# Shaping a minibinder for an Fe2OG dioxygenase

The target is an Fe2OG dioxygenase domain-containing protein from Pseudomonadota. Its site consists mostly of loops, with some strand and helix residues, and mixes aromatic and polar side chains.

Target sequence: MADPRPPQEDGIIDLWPTKIVRRRIVDCESANKDLVKLVRELERDNKKLTTDYLAPDLFNMDHPAVNWLRDSVNGTVIEYLRQLGIDYAVNWTITGWPNVNRFGDYHDTHNHPWSYLSGTYYVKMPASRETLQSRSDVRPGCITFYDPRPGVNMQAIKNDPYVDPEYTVLPEPGLMLLWPAFVNHFVHPNLSKETRISISFNIVLKWSDEYLPDQS

Starting minibinder, 67 residues: SSVRERDYEQQRHVGMIYMNTLLEEMEEQGEDPEKIRRLKELIKEDAENPQLSSSEAVRRLRDILLN

A model of the two together, with the target as the first chain:
């Protein structure tokens, strides 16, 4: 197993990589149709579904489309851990909620301090295209992730990814995103007349002393 | 439609669930009584003190677990 600590020899050394997973889930069309139906039923019964922090956790449901999504999320987390070279047991729970975003709906910049990883699965996206005429800093329908390192500066050159402070994604149905929970992100407004439906989730570790750094 | 205040409330809610779950696990496993006492104190303060941020609560919890 490779030692994850940075090398102590001459060269170019990569430090503090932030890993964001971008995975299109294959064969998602049937599950997405079921998820749309489920989310609309839930919203019918709770008009504040998207913002109701006290609503029942979506991942507590025994529902075929939720079970499918849970398996997809677990598979993505397993791959994330594999890419980090994690070779010991890690246990987690998934908590999650649907988002129903209509015209003007957005989610302000935030992160998730009690979680290990956060993510979003995109169920339904507006088909209509939006024109950005007067602002380059507003990206309707997108999600933007911000460099978590302190001291982001204005000195940058083209094609140096280490000084680009933002990463913006325009999702499509079936896209799974997963990122470290400390990463600030902004969900841009939906400026279309069609509804965006996504399912956000957090990966919450079950604590273990095995997670602590080795002290020798 | 600002969700900033609701995000704060959500973070506190999630934090309270996490800390109470951890407390139950530590008690079942017979963990260090002093760590258990400190965790109970943190849970009480988080519940009673609206000025305690989630970031500070996480930092204090990490200190309890490391020491």
């Amino acid at each position: 197993m490779a030692d994850p600590r940075p090398p102590q020899e001459d060269g170019i050394i990569d430090l503090w990589p932030t890993k964001i997973v971008r995975r299109r889930i294959v064969d998602c069309e049937s599950a997405n149709k079921d998820l749309v139906k489920l989310v609309r039923e839930l919203e019918r019964d709770n008009k504040k579904l998207t913002t109701d922090y006290l609503a029942p956790d979506l991942f507590n449901m025994d529902h075929p489309a939720v079970n499918w999504l849970r398996d997809s999320v677990n598979g993505t987390v397993i791959e994330y851990l594999r890419q980090l070279g994690i070779d010991y047991a890690v246990n987690w729970t998934i908590t999650g909620w649907p988002n129903v975003n209509r015209f003007g709906d957005y989610h302000d910049t935030h992160n998730h301090p009690w979680s290990y990883l956060s993510g979003t699965y995109y169920v339904k996206m507006p088909a209509s295209r939006e024109t950005l005429q007067s602002r380059s800093d507003v990206r309707p329908g997108c999600i933007t992730f911000y460099d978590p390192r302190p001291g982001v500066n204005m000195q940058a050159i083209k094609n140096d990814p280490y000084v680009d402070p933002e990463y913006t994604v325009l999702p499509e149905p079936g896209l799974m995103l997963l990122w470290p929970a400390f990463v600030n992100h902004f969900v841009h407004p939906n400026l279309s007349k069609e509804t965006r439906i996504s399912i956000s989730f957090n990966i919450v570790l079950k604590w273990s002393d095995e997670y602590l750094p080795d002290q020798s | 439609s600002s969700v900033r205040e609701r995000d704060y409330e959500q973070q506190r809610h999630v934090g309270m669930i996490y800390m109470n779950t951890l407390l139950e696990e530590m008690e079942e496993q017979g963990e260090d009584p002093e760590k258990i006492r400190r965790l109970k104190e943190l849970i009480k303060e988080d519940a009673e003190n609206p000025q305690l941020s989630s970031s500070e609560a996480v930092r204090r919890l990490r200190d309890i677990l490391l020491n």

All structures here are computed, so every effect on binding is a prediction rather than a measurement. Each step changes the binder's parent sequence, meaning the best design so far, and is compared with it.

## Step 1

The starting binder has no reliable placement on the target, so its contacts are unknown. What does Gly15Leu + Val58Trp do?

The pair is predicted to diminish binding. With extra bulk in helices 1 and 3, the placement is still too uncertain to explain why.

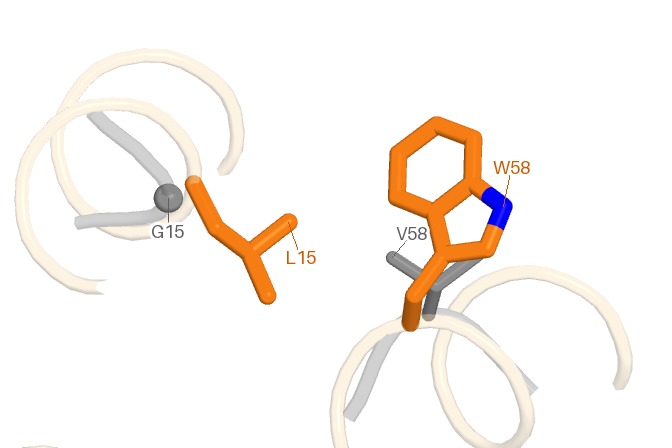
Gly15Leu + Val58Trp, with the old binder overlaid on the new pose, shows old side chains in gray and new in orange, while target residues, blue elsewhere, are too distant to draw. In every panel, a dashed line is a polar contact in that particular model; the text counts only contacts that most of the models share.

## Step 2

Binder Leu22 and Glu25, in helix 1, likewise have no assignable contacts. How does Leu22Phe + Glu25Trp fare?

It is disfavored by the calculation. No dependable pose emerges to suggest a cause.

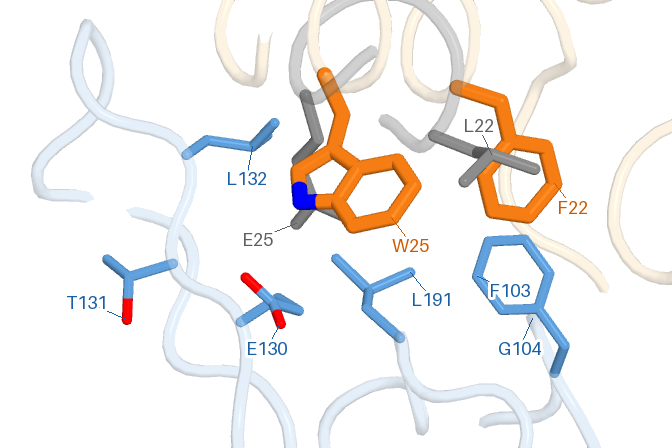
Leu22Phe + Glu25Trp near target Phe103, Leu132 and Leu191, with the old binder overlaid on the new pose.

## Step 3

What follows from Ser1Val + Gln10Val, at the binder's tip and in helix 1, where the original partners are also unknown?

Predicted binding is about the same, and the parent sequence stays. Val10 rests against target Tyr53, while Val1 finds no lasting partner.

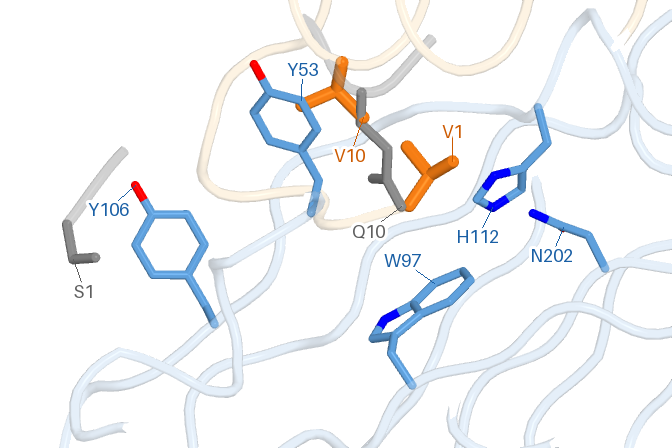
Ser1Val + Gln10Val, with target residues including Tyr53, Trp97 and Tyr106.

## Step 4

Binder Val3 and Asp7 sit early in helix 1, with no established contacts. What is the effect of Val3Asn + Asp7Ile?

This variant is predicted to bind more tightly and becomes the parent sequence. Asn3 lies against target Tyr106 and hydrogen-bonds to the backbone of Tyr106 and Asp108. Ile7 packs against target Asp108 and His110. Backbone pairing and the removal of a negative charge near Asp108 may both help, but their shares cannot be separated.

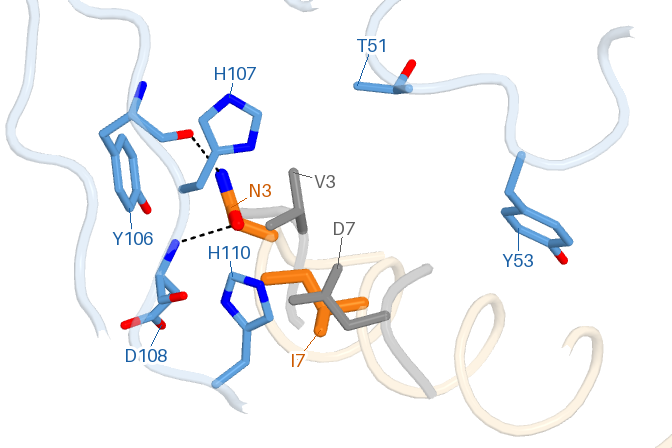
Val3Asn + Asp7Ile beside target Tyr106, Asp108 and His110.

## Step 5

Binder Val58, in helix 3, nestles against target Pro113 and Trp114. What happens with Val58Tyr?

The result is expected to be a weaker binder. Tyr58 keeps only Trp114, and the backbone hydrogen bond linking binder Gln11 to that tryptophan disappears. The ring is probably too large for this spot.

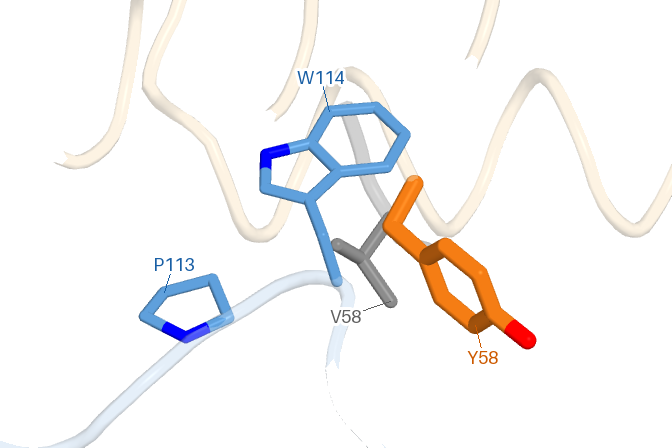
Val58Tyr beside target Pro113 and Trp114.

## Step 6

Binder Leu22, in helix 1, contacts target Trp207. How does Leu22Ser compare?

It is predicted to bind far more weakly, and the binder can no longer be placed reliably. Small, polar serine likely fails to supply the hydrophobic surface that leucine offers the tryptophan.

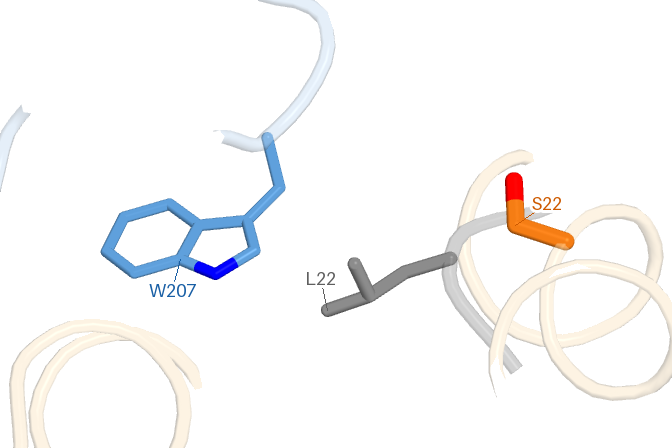
Leu22Ser near target Trp207, overlaid on the parent's pose.

## Step 7

Neither binder Asp46, in helix 2, nor Ser55, in helix 3, touches the target consistently. What does Asp46Phe + Ser55His do?

The pair is predicted to boost binding and is carried forward. Phe46 meets target Trp114, while His55 hydrogen-bonds to target Asn111 and lies against it and Pro113. Both side chains reach the same loop, so either or both could account for the gain.

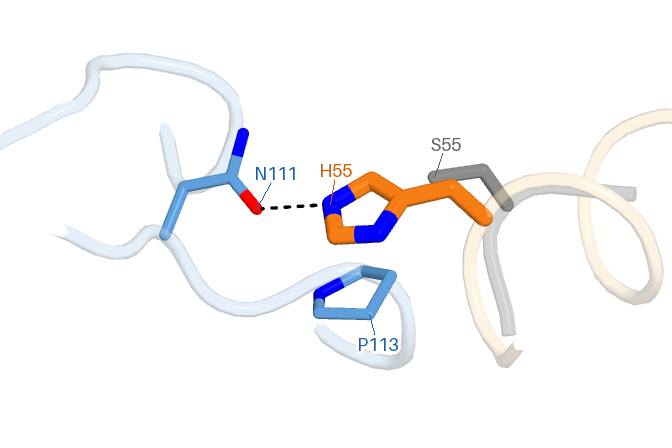
Ser55His beside target Asn111 and Pro113.

## Step 8

In helix 1, binder His13 touches target Tyr53 and Leu54, and binder Glu25 hydrogen-bonds to the backbone of target Trp207. How does His13Met + Glu25Phe fare?

It is strongly disfavored by the calculation. Met13 retains only Tyr53, and Phe25 trades the hydrogen bond for packing against Trp207. Either loss could matter, and the added hydrophobic surface apparently cannot compensate.

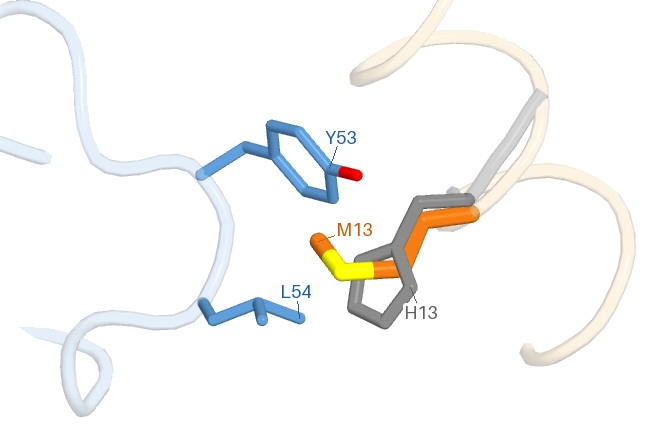
His13Met beside target Tyr53 and Leu54.

## Step 9

Binder Asn3 hydrogen-bonds to the target backbone at Tyr106 and Asp108. Binder Gln11 does so at Asn111 and also touches target Pro113. What comes of Asn3Ser + Gln11Leu?

The variant is predicted to bind more weakly. Ser3 only grazes its partners, and Leu11 keeps just its backbone hydrogen bond to target Trp114. Helix 1 gains contacts along target residues 108 to 110 but loses others at Thr51 and Tyr53, suggesting that one or both amides help position it.

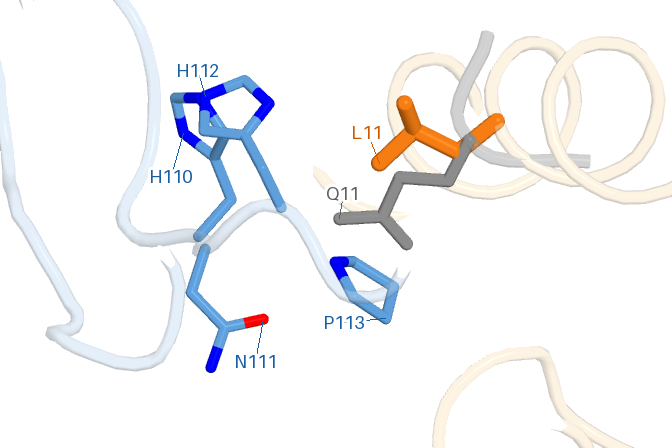
Gln11Leu beside target His110, Asn111, His112 and Pro113.

## Step 10

Binder Gln29, in helix 1, brushes target Trp207. Binder Ser54, in helix 3, touches target Pro113 and Trp114 and hydrogen-bonds to the latter. What does Gln29Asn + Ser54Phe do?

It is predicted to diminish binding. Asn29 has no stable contact, Phe54 keeps the packing without the hydrogen bond, and binder His55 loses its contacts. The bulky ring may push its neighbor off the loop.

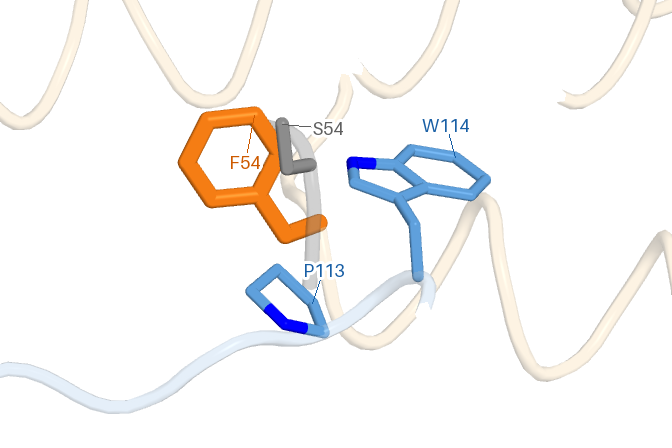
Ser54Phe beside target Pro113 and Trp114.

## Step 11

Binder Asn3 holds the target backbone, while Glu9, also in helix 1, leans on target Tyr53. How does Asn3Arg + Glu9Tyr compare?

This is expected to be a weaker binder. Tyr9 still meets Tyr53, and Arg3 touches target Tyr106 but makes neither backbone hydrogen bond. That loss is a plausible cause, though the changes are not tested apart.

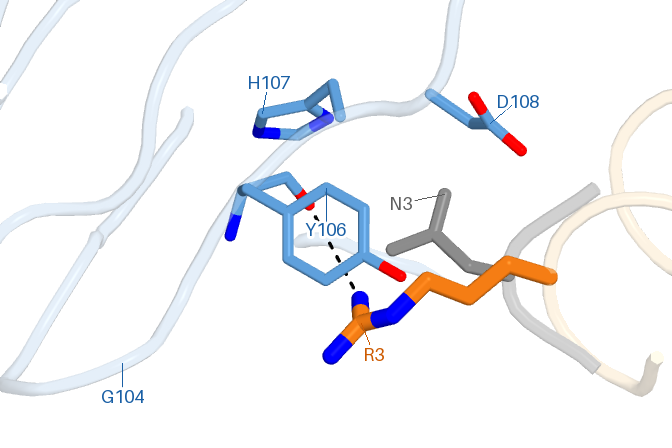
Asn3Arg beside target Tyr106, His107 and Asp108.

## Step 12

Binder Tyr18, in helix 1, sits against target Trp114 and Val204. What happens with Tyr18Phe?

Predicted binding is essentially unchanged, and tyrosine stays. Phe18 keeps both contacts, suggesting that the hydroxyl contributes little.

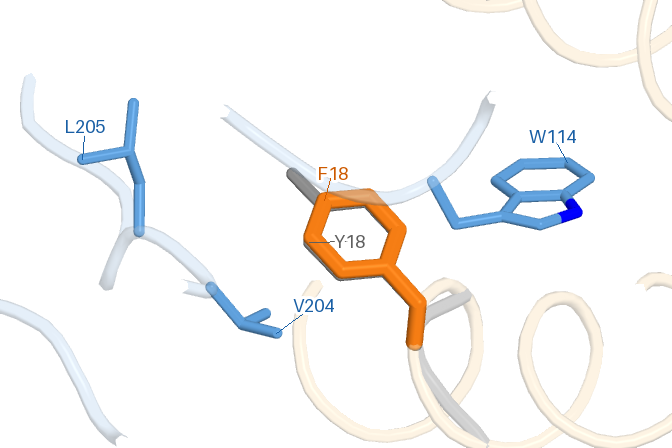
Tyr18Phe beside target Trp114, Val204 and Leu205.

## Step 13

In helix 1, binder Glu9 touches target Tyr53, while binder Glu24 has no regular partner. What is the effect of Glu9Met + Glu24Ala?

The calculation shows no clear preference, so the parent sequence stands. Met9 still meets Tyr53 and Ala24 remains unengaged, so neither charge seems essential.

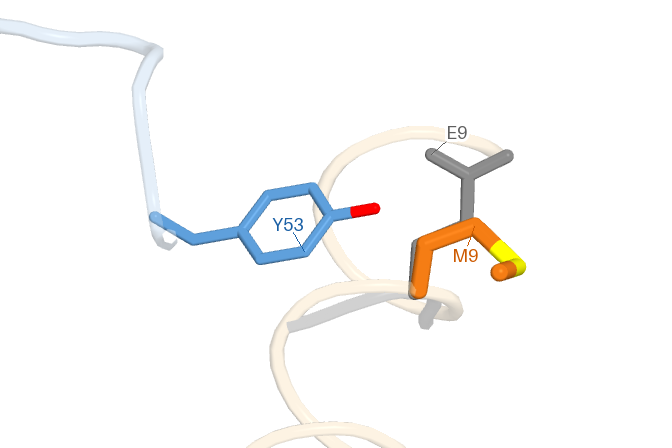
Glu9Met beside target Tyr53.

## Step 14

Binder Ile7 rests on target Asp108 and His110, and binder loop residue Glu31 lies near the similarly charged target Asp209. How does Ile7Ala + Glu31Gln fare?

It is disfavored by the calculation. Ala7 loses steady contact, and Gln31 only skims Asp209. The lost packing probably outweighs any relief from repulsion.

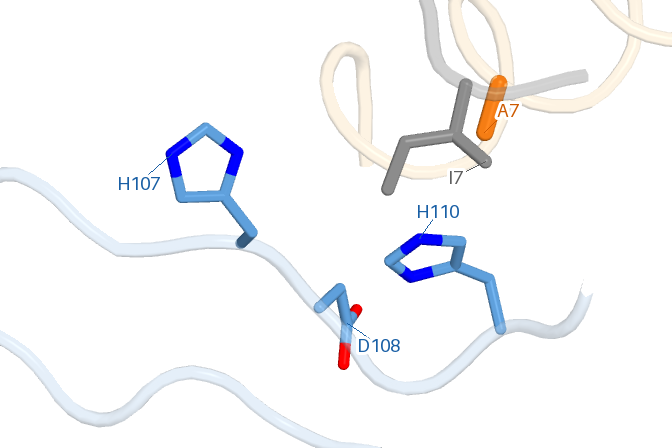
Ile7Ala beside target His107, Asp108 and His110.

## Step 15

Binder Asn3 bonds to the backbone of target Tyr106 and Asp108, and binder Val58 contacts target Pro113 and Trp114. What does Asn3Arg + Val58Arg do?

The variant is predicted to bind much more weakly. Arg3 keeps the bond to Tyr106 but not Asp108. Arg58 still touches Trp114 but swaps packing against Pro113 for a bond to its backbone, and binder His55 stops packing against target Asn111. Long, charged side chains may fit poorly at either position.

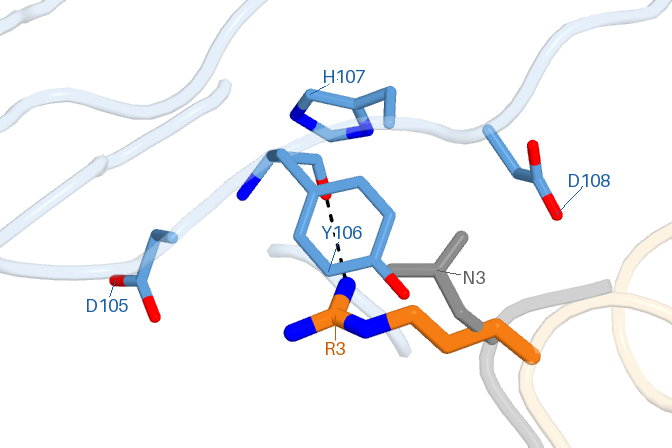
Asn3Arg beside target Asp105, Tyr106, His107 and Asp108.

## Step 16

Binder His13 spans target Tyr53 and Leu54, and binder Leu65, in helix 3, touches target Trp207. What follows from His13Ser + Leu65Phe?

The pair is predicted to diminish binding. Phe65 keeps Trp207, but Ser13 disengages and binder Glu9 loses Tyr53, although binder Gln10 gains a hydrogen bond to the backbone of target Thr51. Reduced coverage of Tyr53 and Leu54 is the likely cost.

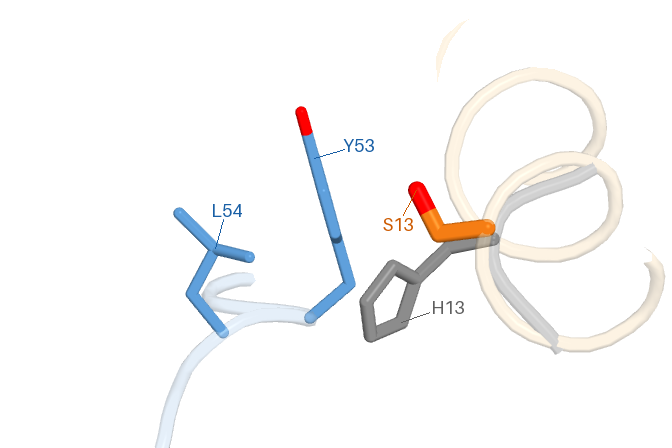
His13Ser beside target Tyr53 and Leu54.

## Step 17

Binder Val14, in helix 1, lies against target Trp114. How does Val14Glu compare?

It is favored by the calculation and joins the parent sequence. Glu14 only lightly touches target Trp97, Trp114 and Asn202, which hardly explains the gain. The benefit may be indirect, since binder Glu25 now packs against target Trp207 and binder Glu31 hydrogen-bonds to it.

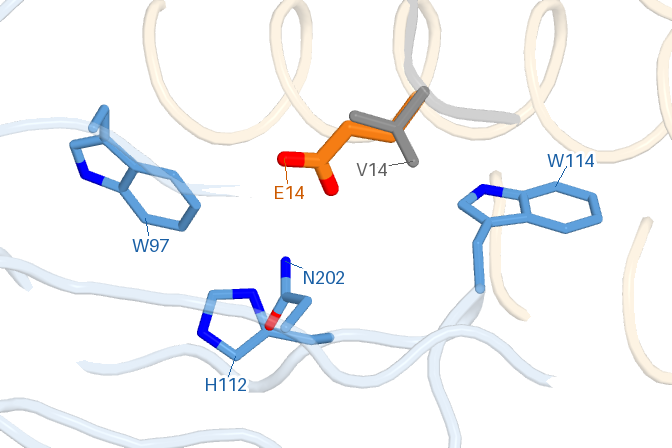
Val14Glu among target Trp97, His112, Trp114 and Asn202.

## Step 18

Binder Glu14 makes glancing contact with target Trp97, Trp114 and Asn202. What happens with Glu14Asp?

The variant is predicted to bind about equally well, and glutamate stays. Asp14 packs against Trp114. Polarity or negative charge may matter more here than length.

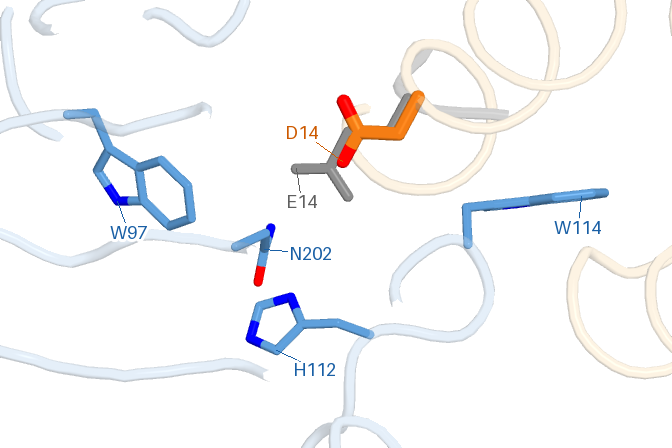
Glu14Asp among target Trp97, His112, Trp114 and Asn202.

## What this target wants from a binder

The best design comes from step 17 and carries Val3Asn + Asp7Ile + Val14Glu + Asp46Phe + Ser55His. It is expected to be a far stronger binder than the start, and its interface is modeled with confidence.

Final sequence: SSNRERIYEQQRHEGMIYMNTLLEEMEEQGEDPEKIRRLKELIKEFAENPQLSSHEAVRRLRDILLN

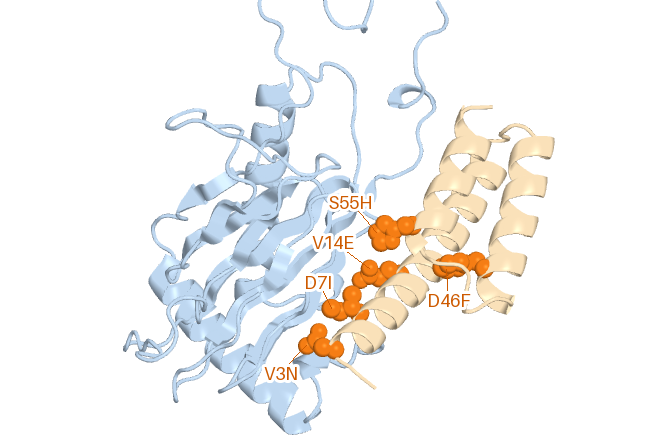
The final complex, with the target pale blue, the binder pale orange and side chains that differ from the start as orange spheres.

The predictions favor hydrophobic cover for two target tryptophans. Binder Tyr18, Met19, Phe46, Ala57 and Val58 gather around Trp114, and binder Leu22, Met26 and Leu65 around Trp207. Position 18 accepts tyrosine or phenylalanine, while position 58 does best with compact valine. On other loops, binder Ile7 covers target Asp108 and His110, and binder His13 covers target Tyr53 and Leu54.

They also favor well-placed polar groups. Binder Asn3, Gln11 and Glu25 hydrogen-bond to the target backbone, and binder Ser54 and His55 bond to target Trp114 and Asn111, respectively. Either acidic residue suits binder position 14.

The calculations argue against serine at binder position 22 and bulk at 58. With less certainty, because these changes come in pairs, they also discourage a large ring at 54, shortening 7 or 13, and giving up the hydrogen bonds at 3, 11 or 25.